# Editing a minibinder against an Apea-like HEPN domain-containing protein

The target is an Apea-like HEPN domain-containing protein from the Terrabacteria group.

Target sequence: MRVNSIQLYIDETKKCLANGNNLAALIVALTIPDICGKVLYPNDKTAERYKKWFDSYIGDYEQSSLEKEKPESERMPYMSGDVFYKLRCSMLHEGTDDISSKIQVDNFNLLFGKSGRLESKSIEPRIGYMPDGTIGVIEKVITWNINVYQLCEKILWSAEAFLKNECPDATKIPTIQIYPEIPSIFIVKK

Starting binder: MTFDELKRKYDELLANGTAEELDEATEEFKAENEKLEPNSEEYKAVRKMIFKLMDQSIVLRRQ

Here is the predicted structure of the unmutated complex.
Amino acid sequence: MRVNSIQLYIDETKKCLANGNNLAALIVALTIPDICGKVLYPNDKTAERYKKWFDSYIGDYEQSSLEKEKPESERMPYMSGDVFYKLRCSMLHEGTDDISSKIQVDNFNLLFGKSGRLESKSIEPRIGYMPDGTIGVIEKVITWNINVYQLCEKILWSAEAFLKNECPDATKIPTIQIYPEIPSIFIVKK
Amino acid sequence: MTFDELKRKYDELLANGTAEELDEATEEFKAENEKLEPNSEEYKAVRKMIFKLMDQSIVLRRQ
Repeated sequence: MRVNSIQLYIDETKKCLANGNNLAALIVALTIPDICGKVLYPNDKTAERYKKWFDSYIGDYEQSSLEKEKPESERMPYMSGDVFYKLRCSMLHEGTDDISSKIQVDNFNLLFGKSGRLESKSIEPRIGYMPDGTIGVIEKVITWNINVYQLCEKILWSAEAFLKNECPDATKIPTIQIYPEIPSIFIVKK
Repeated sequence: MTFDELKRKYDELLANGTAEELDEATEEFKAENEKLEPNSEEYKAVRKMIFKLMDQSIVLRRQ
């Protein structure tokens, strides 16, 4: 039976999350935007189509309006296509989650525990003497903790919405052939 | 539910809701969002509310 590959990846991610296989869930989920992006932007390069799809379904809803007004070099990171394309590449090709230098934070952590659903950004100031001799913040330490369940849930829901909104003709979605185990009656002498 | 009813419920939940109530509302809002015209202004507004409800649930669970 041929299966819609986007739906298949959604279902596999859900199975992994339900079974506590959170690393596997994350790896599969991070590749969903590759497939969705190829459906929408088949002529764009892999990085560009990933980021376009991710931003239109997730990233554009995650960016603060106040942060948009800042110069790019001063903006805090958010759940953007750029960030998660970098994470996807790092995990698939290098086996590491360490992207902190690539996204301009001091600490980047993946939280695999389901309890507490912890996602946070924090800025920890260091207090000292400013150039004008007053006391103030002299350094900011930026830590970003990503809850893997929340990230997966946002990707899964967005992929489901994509299938409903952008793919009126299911024949445009790639398929994977899934063979069920063949009962022995079909194998024997008939 | 109408959009105005969803907005009022959203505002109330952000002000007074528990993390569990926010999680339940997230699923309710997703179901209501499916009834809206895809990519309409109301659809986008409700989608933004959903992401905010998900984030707020996490904020409350950290307390």

All structures and binding effects here are computed, not measured.

## 1. I58L

Q: Is binding lost with I58L?

A: No, a gain is predicted, and this variant becomes the incumbent. In the binder's third helix, leucine keeps isoleucine's contacts with target Leu118 and Gln150 but trades Arg117 for Asn147. Its branch lies farther from the backbone, which may suit both helix and site.

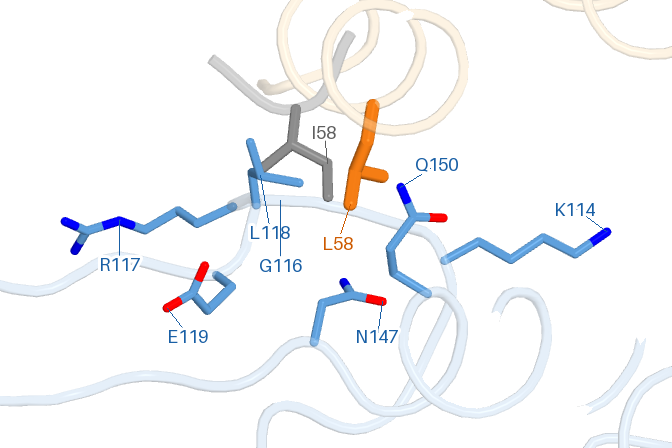
I58L near target Leu118, Asn147 and Gln150, with the old side chain gray, the new orange and target residues blue. Throughout, dashed lines are the polar contacts of just the one model drawn; the description keeps to bonds found in a majority of the models.

## 2. P38M+K48R

Q: Is P38M+K48R tolerated without loss of affinity?

A: Yes, predicted affinity is about unchanged, so the incumbent stays. Loop residue 38 leaves target Asn165 for Tyr57 and Glu166. In the third helix, arginine rests against target Tyr61, which lysine only grazes.

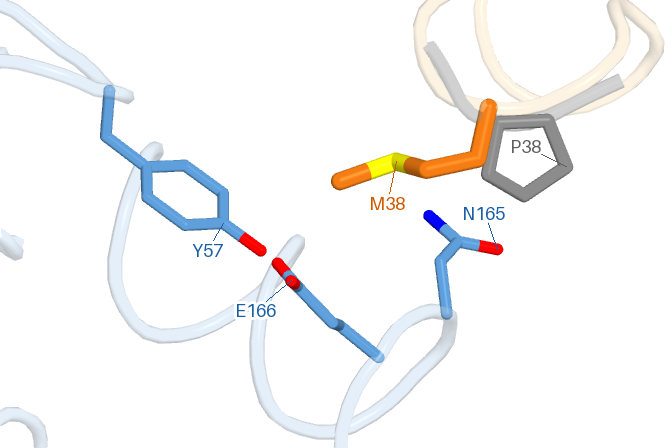
P38M near target Tyr57, Asn165 and Glu166.

## 3. I50E

Q: True or false: I50E would cost the binder some binding.

A: False; modelled binding is retained, and the incumbent stands. Glutamate preserves this third-helix contact with target Trp157 and adds a hydrogen bond to it. Binder Thr26 and Glu27 also reach that ring while Arg47 and Phe51 lose it, so gains and losses may cancel.

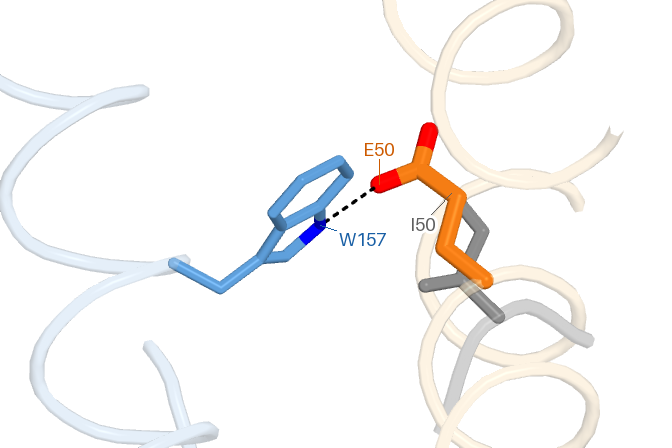
I50E beside target Trp157.

## 4. K48V

Q: Is K48V deleterious to binding?

A: Yes, severely in the prediction, and it is discarded. Valine touches target Tyr61 more than lysine does, while binder Leu58 loses target Asn147. This hardly explains so large a drop; valine's poor fit in helices, or loss of the charge arginine preserves, may matter.

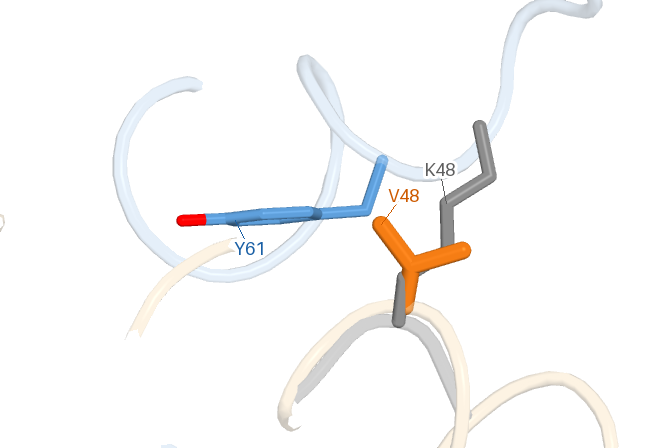
K48V beside target Tyr61.

## 5. K30I+F51W

Q: After K30I+F51W, does binding go down?

A: Yes, predicted binding plunges, and the pair is rejected. In the incumbent, second-helix Lys30 lies against target Trp157, and third-helix Phe51 nestles among target Ile58, Tyr61, Lys154 and Trp157. The variant cannot be placed reliably, and neither edit can be singled out here.

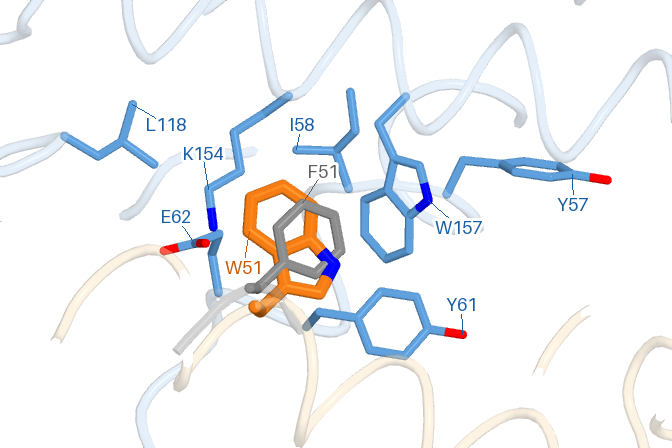
F51W among target Ile58, Tyr61, Lys154 and Trp157.

## 6. Q63L

Q: Is binding lost with Q63L?

A: No, it is predicted to be preserved, and the incumbent remains. Neither side chain at the binder's tip makes lasting contact with the target.

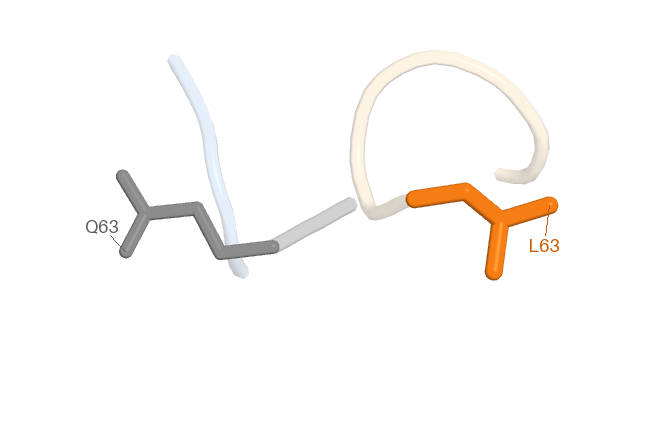
Q63L, with the old binder laid onto the new pose and no target residue close enough to draw.

## 7. P38Q

Q: Is P38Q tolerated without loss of affinity?

A: Yes, computed affinity holds, leaving the incumbent in place. Proline's contact with target Asn165 gives way to a hydrogen bond with Glu166, apparently an even exchange for this loop.

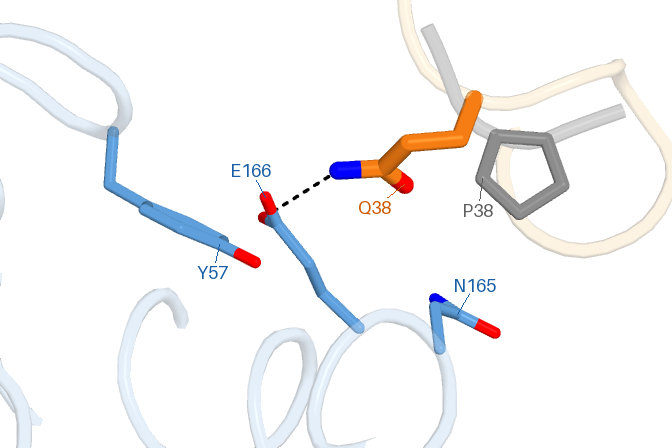
P38Q near target Asn165 and Glu166.

## 8. L58M

Q: True or false: L58M would cost the binder some binding.

A: False; expected binding is similar, and leucine stays. Flexible methionine keeps target Gln150, swaps Leu118 and Asn147 for Lys114 and Ser115, and forms a backbone hydrogen bond with Gly116. Binder Val59 gains target Arg117, but binder Glu34 loses its packing against target Lys164.

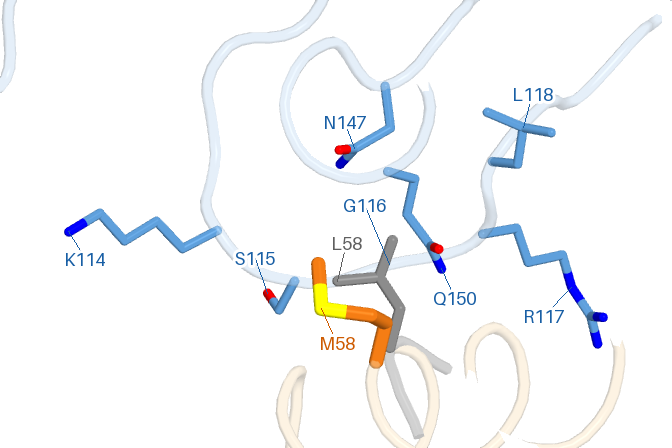
L58M near target Lys114, Ser115, Gly116 and Gln150.

## 9. N39F

Q: Is N39F deleterious to binding?

A: No, it is predicted to be advantageous and joins the incumbent. The loop asparagine only brushes target Glu166, whereas phenylalanine lies against Ser56, Tyr57 and Glu166. The ring probably covers surface that the smaller, polar residue leaves exposed.

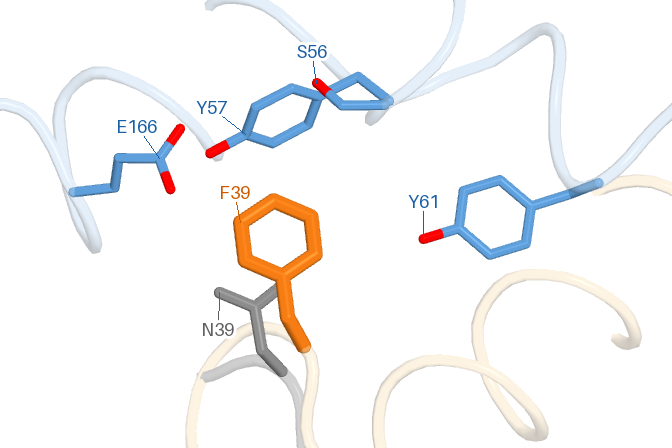
N39F against target Ser56, Tyr57 and Glu166.

## 10. R62V

Q: After R62V, does binding go down?

A: No, modelled binding stays level, and the edit is not kept. At the third helix's end, arginine skims target Leu118, while valine settles against Arg117 and Leu118 without evident benefit.

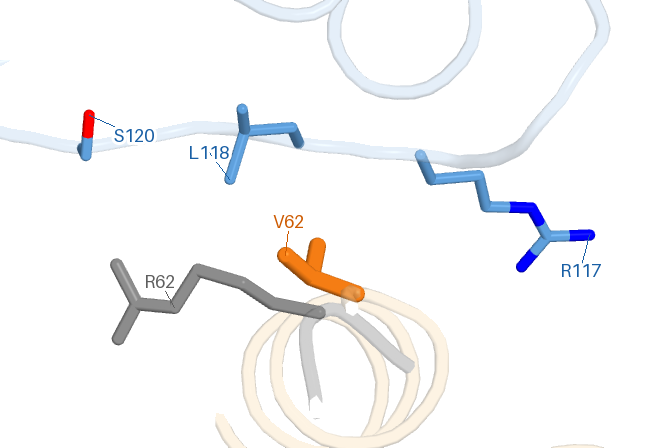
R62V near target Arg117 and Leu118.

## 11. Y43W+R62G

Q: Is binding lost with Y43W+R62G?

A: No, the prediction is a gain, and both edits enter the incumbent. In the third helix, tryptophan leans on target Tyr57, replacing tyrosine's faint contacts with Tyr57, Ala161 and Asn165. Glycine forms a backbone hydrogen bond with target Gly116, perhaps because it allows a closer approach. Either edit could be responsible.

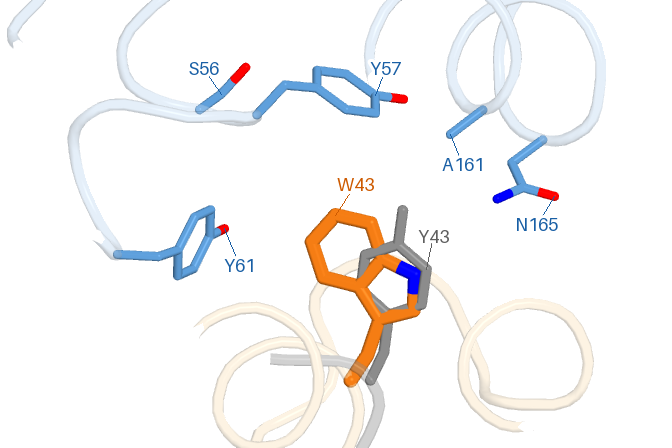
Y43W near target Tyr57, Ala161 and Asn165.

## 12. K44Y

Q: Is K44Y tolerated without loss of affinity?

A: No, predicted affinity falls sharply, and the edit is dropped. Third-helix Lys44 lies along target Tyr61, but with tyrosine no dependable arrangement emerges. A rigid ring may not fit where a flexible chain does.

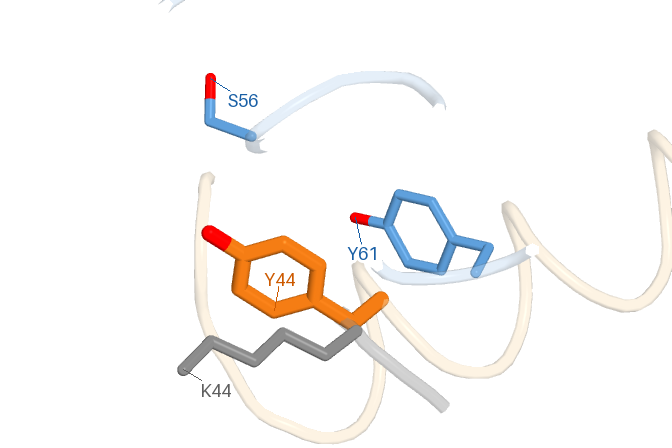
K44Y near target Ser56 and Tyr61.

## 13. W43Y

Q: True or false: W43Y would cost the binder some binding.

A: False; computed binding is retained, and the incumbent keeps tryptophan. Tyrosine exchanges the contact with target Tyr57 for a hydrogen bond to Asn165. Since this reversal retains Gly62, R62G probably accounts for most of variant 11's gain.

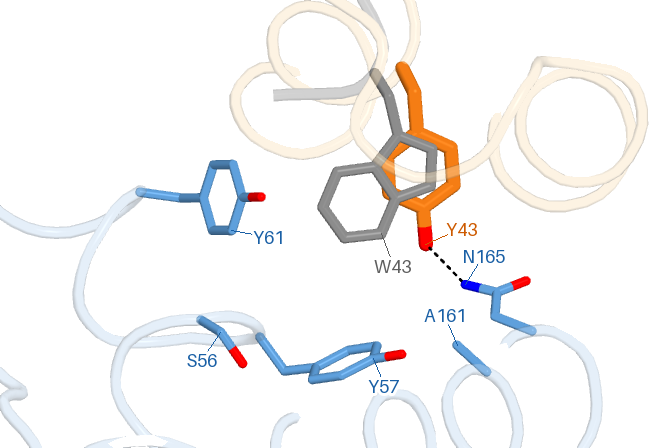
W43Y near target Tyr57 and Asn165.

## 14. F51W

Q: Is F51W alone deleterious to binding?

A: Yes, it is predicted to be deleterious, so phenylalanine stays. Tryptophan keeps the same target neighbors, adds Glu62 and hydrogen-bonds to Ile58's backbone, while binder Met54 loses its packing against target Gln150. The larger ring may nudge the helix out of place. Variant 5's steeper fall suggests K30I also hurts, though the background differs.

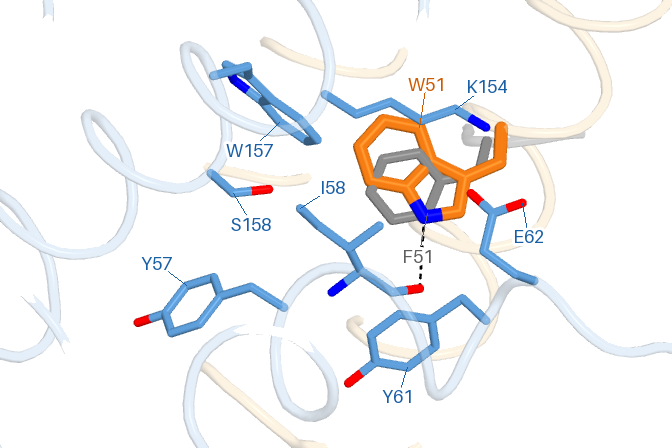
F51W among target Ile58, Tyr61, Glu62, Lys154 and Trp157.

## 15. I50G+F51D

Q: After I50G+F51D, does binding go down?

A: Yes, drastically in the prediction, and the incumbent stands. No trustworthy complex emerges. Both original side chains touch target Trp157; glycine may loosen the helix, and aspartate would bring charge into a largely hydrophobic site. Their effects cannot be separated.

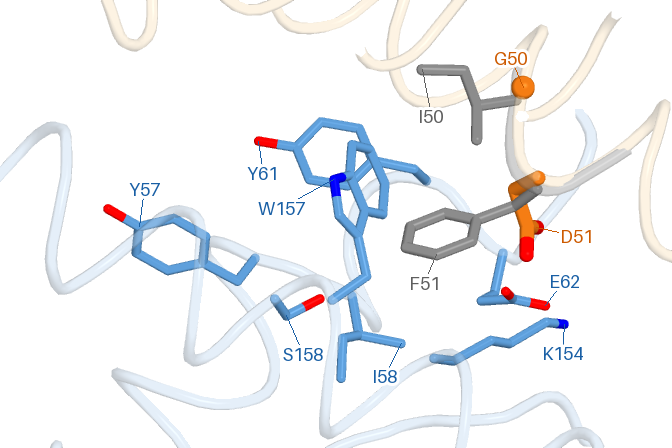
I50G+F51D laid onto the earlier design's pose, near target Ile58, Tyr61, Lys154 and Trp157.

## 16. P38G+K44E

Q: Is binding lost with P38G+K44E?

A: Yes, modelled binding declines, and neither edit is kept. Glycine scarcely reaches target Asn165, which proline contacts. Glutamate still lies along target Tyr61 and adds a hydrogen bond to it. A looser loop or the reversed charge could be the cause.

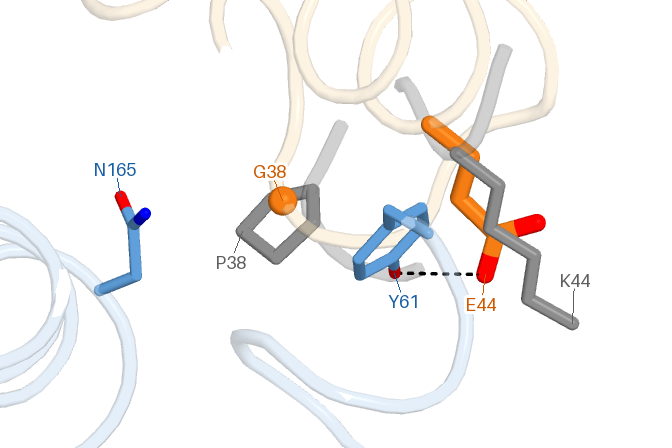
P38G+K44E near target Asn165 and Tyr61.

## The resulting design

The best design carries N39F+Y43W+I58L+R62G and is predicted to bind far better than the start.

Final binder: MTFDELKRKYDELLANGTAEELDEATEEFKAENEKLEPFSEEWKAVRKMIFKLMDQSLVLRGQ

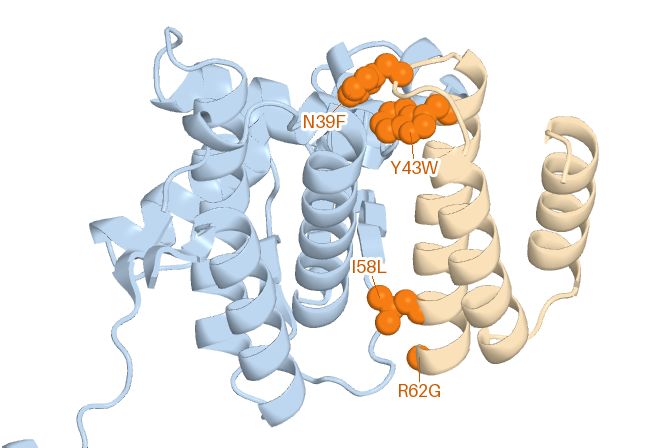
The final complex, with the target pale blue, the binder pale orange and side chains that differ from the start as orange spheres.

## What this target wants

The predictions favor a third helix centered on binder Phe51, seated among target Ile58, Tyr61, Lys154 and Trp157. Around it, the unedited binder Arg47 hydrogen-bonds to target Tyr57's backbone and Ser158, Met54 contacts target Glu153 and Lys154, and Asp55 and Glu34 form salt bridges with target Lys154 and Lys164, respectively.

At the edges, they favor phenylalanine at binder position 39, leucine or methionine at 58, and probably glycine at 62. Position 43 accepts tyrosine or tryptophan, 50 accepts isoleucine or glutamate, and 38 and 63 allow some variation. Long, positively charged side chains look safest at 30, 44 and 48.

They disfavor tryptophan at 51, tyrosine at 44 and valine at 48, along with the pairs K30I+F51W, I50G+F51D and P38G+K44E. Extra contacts alone do not ensure better predicted binding.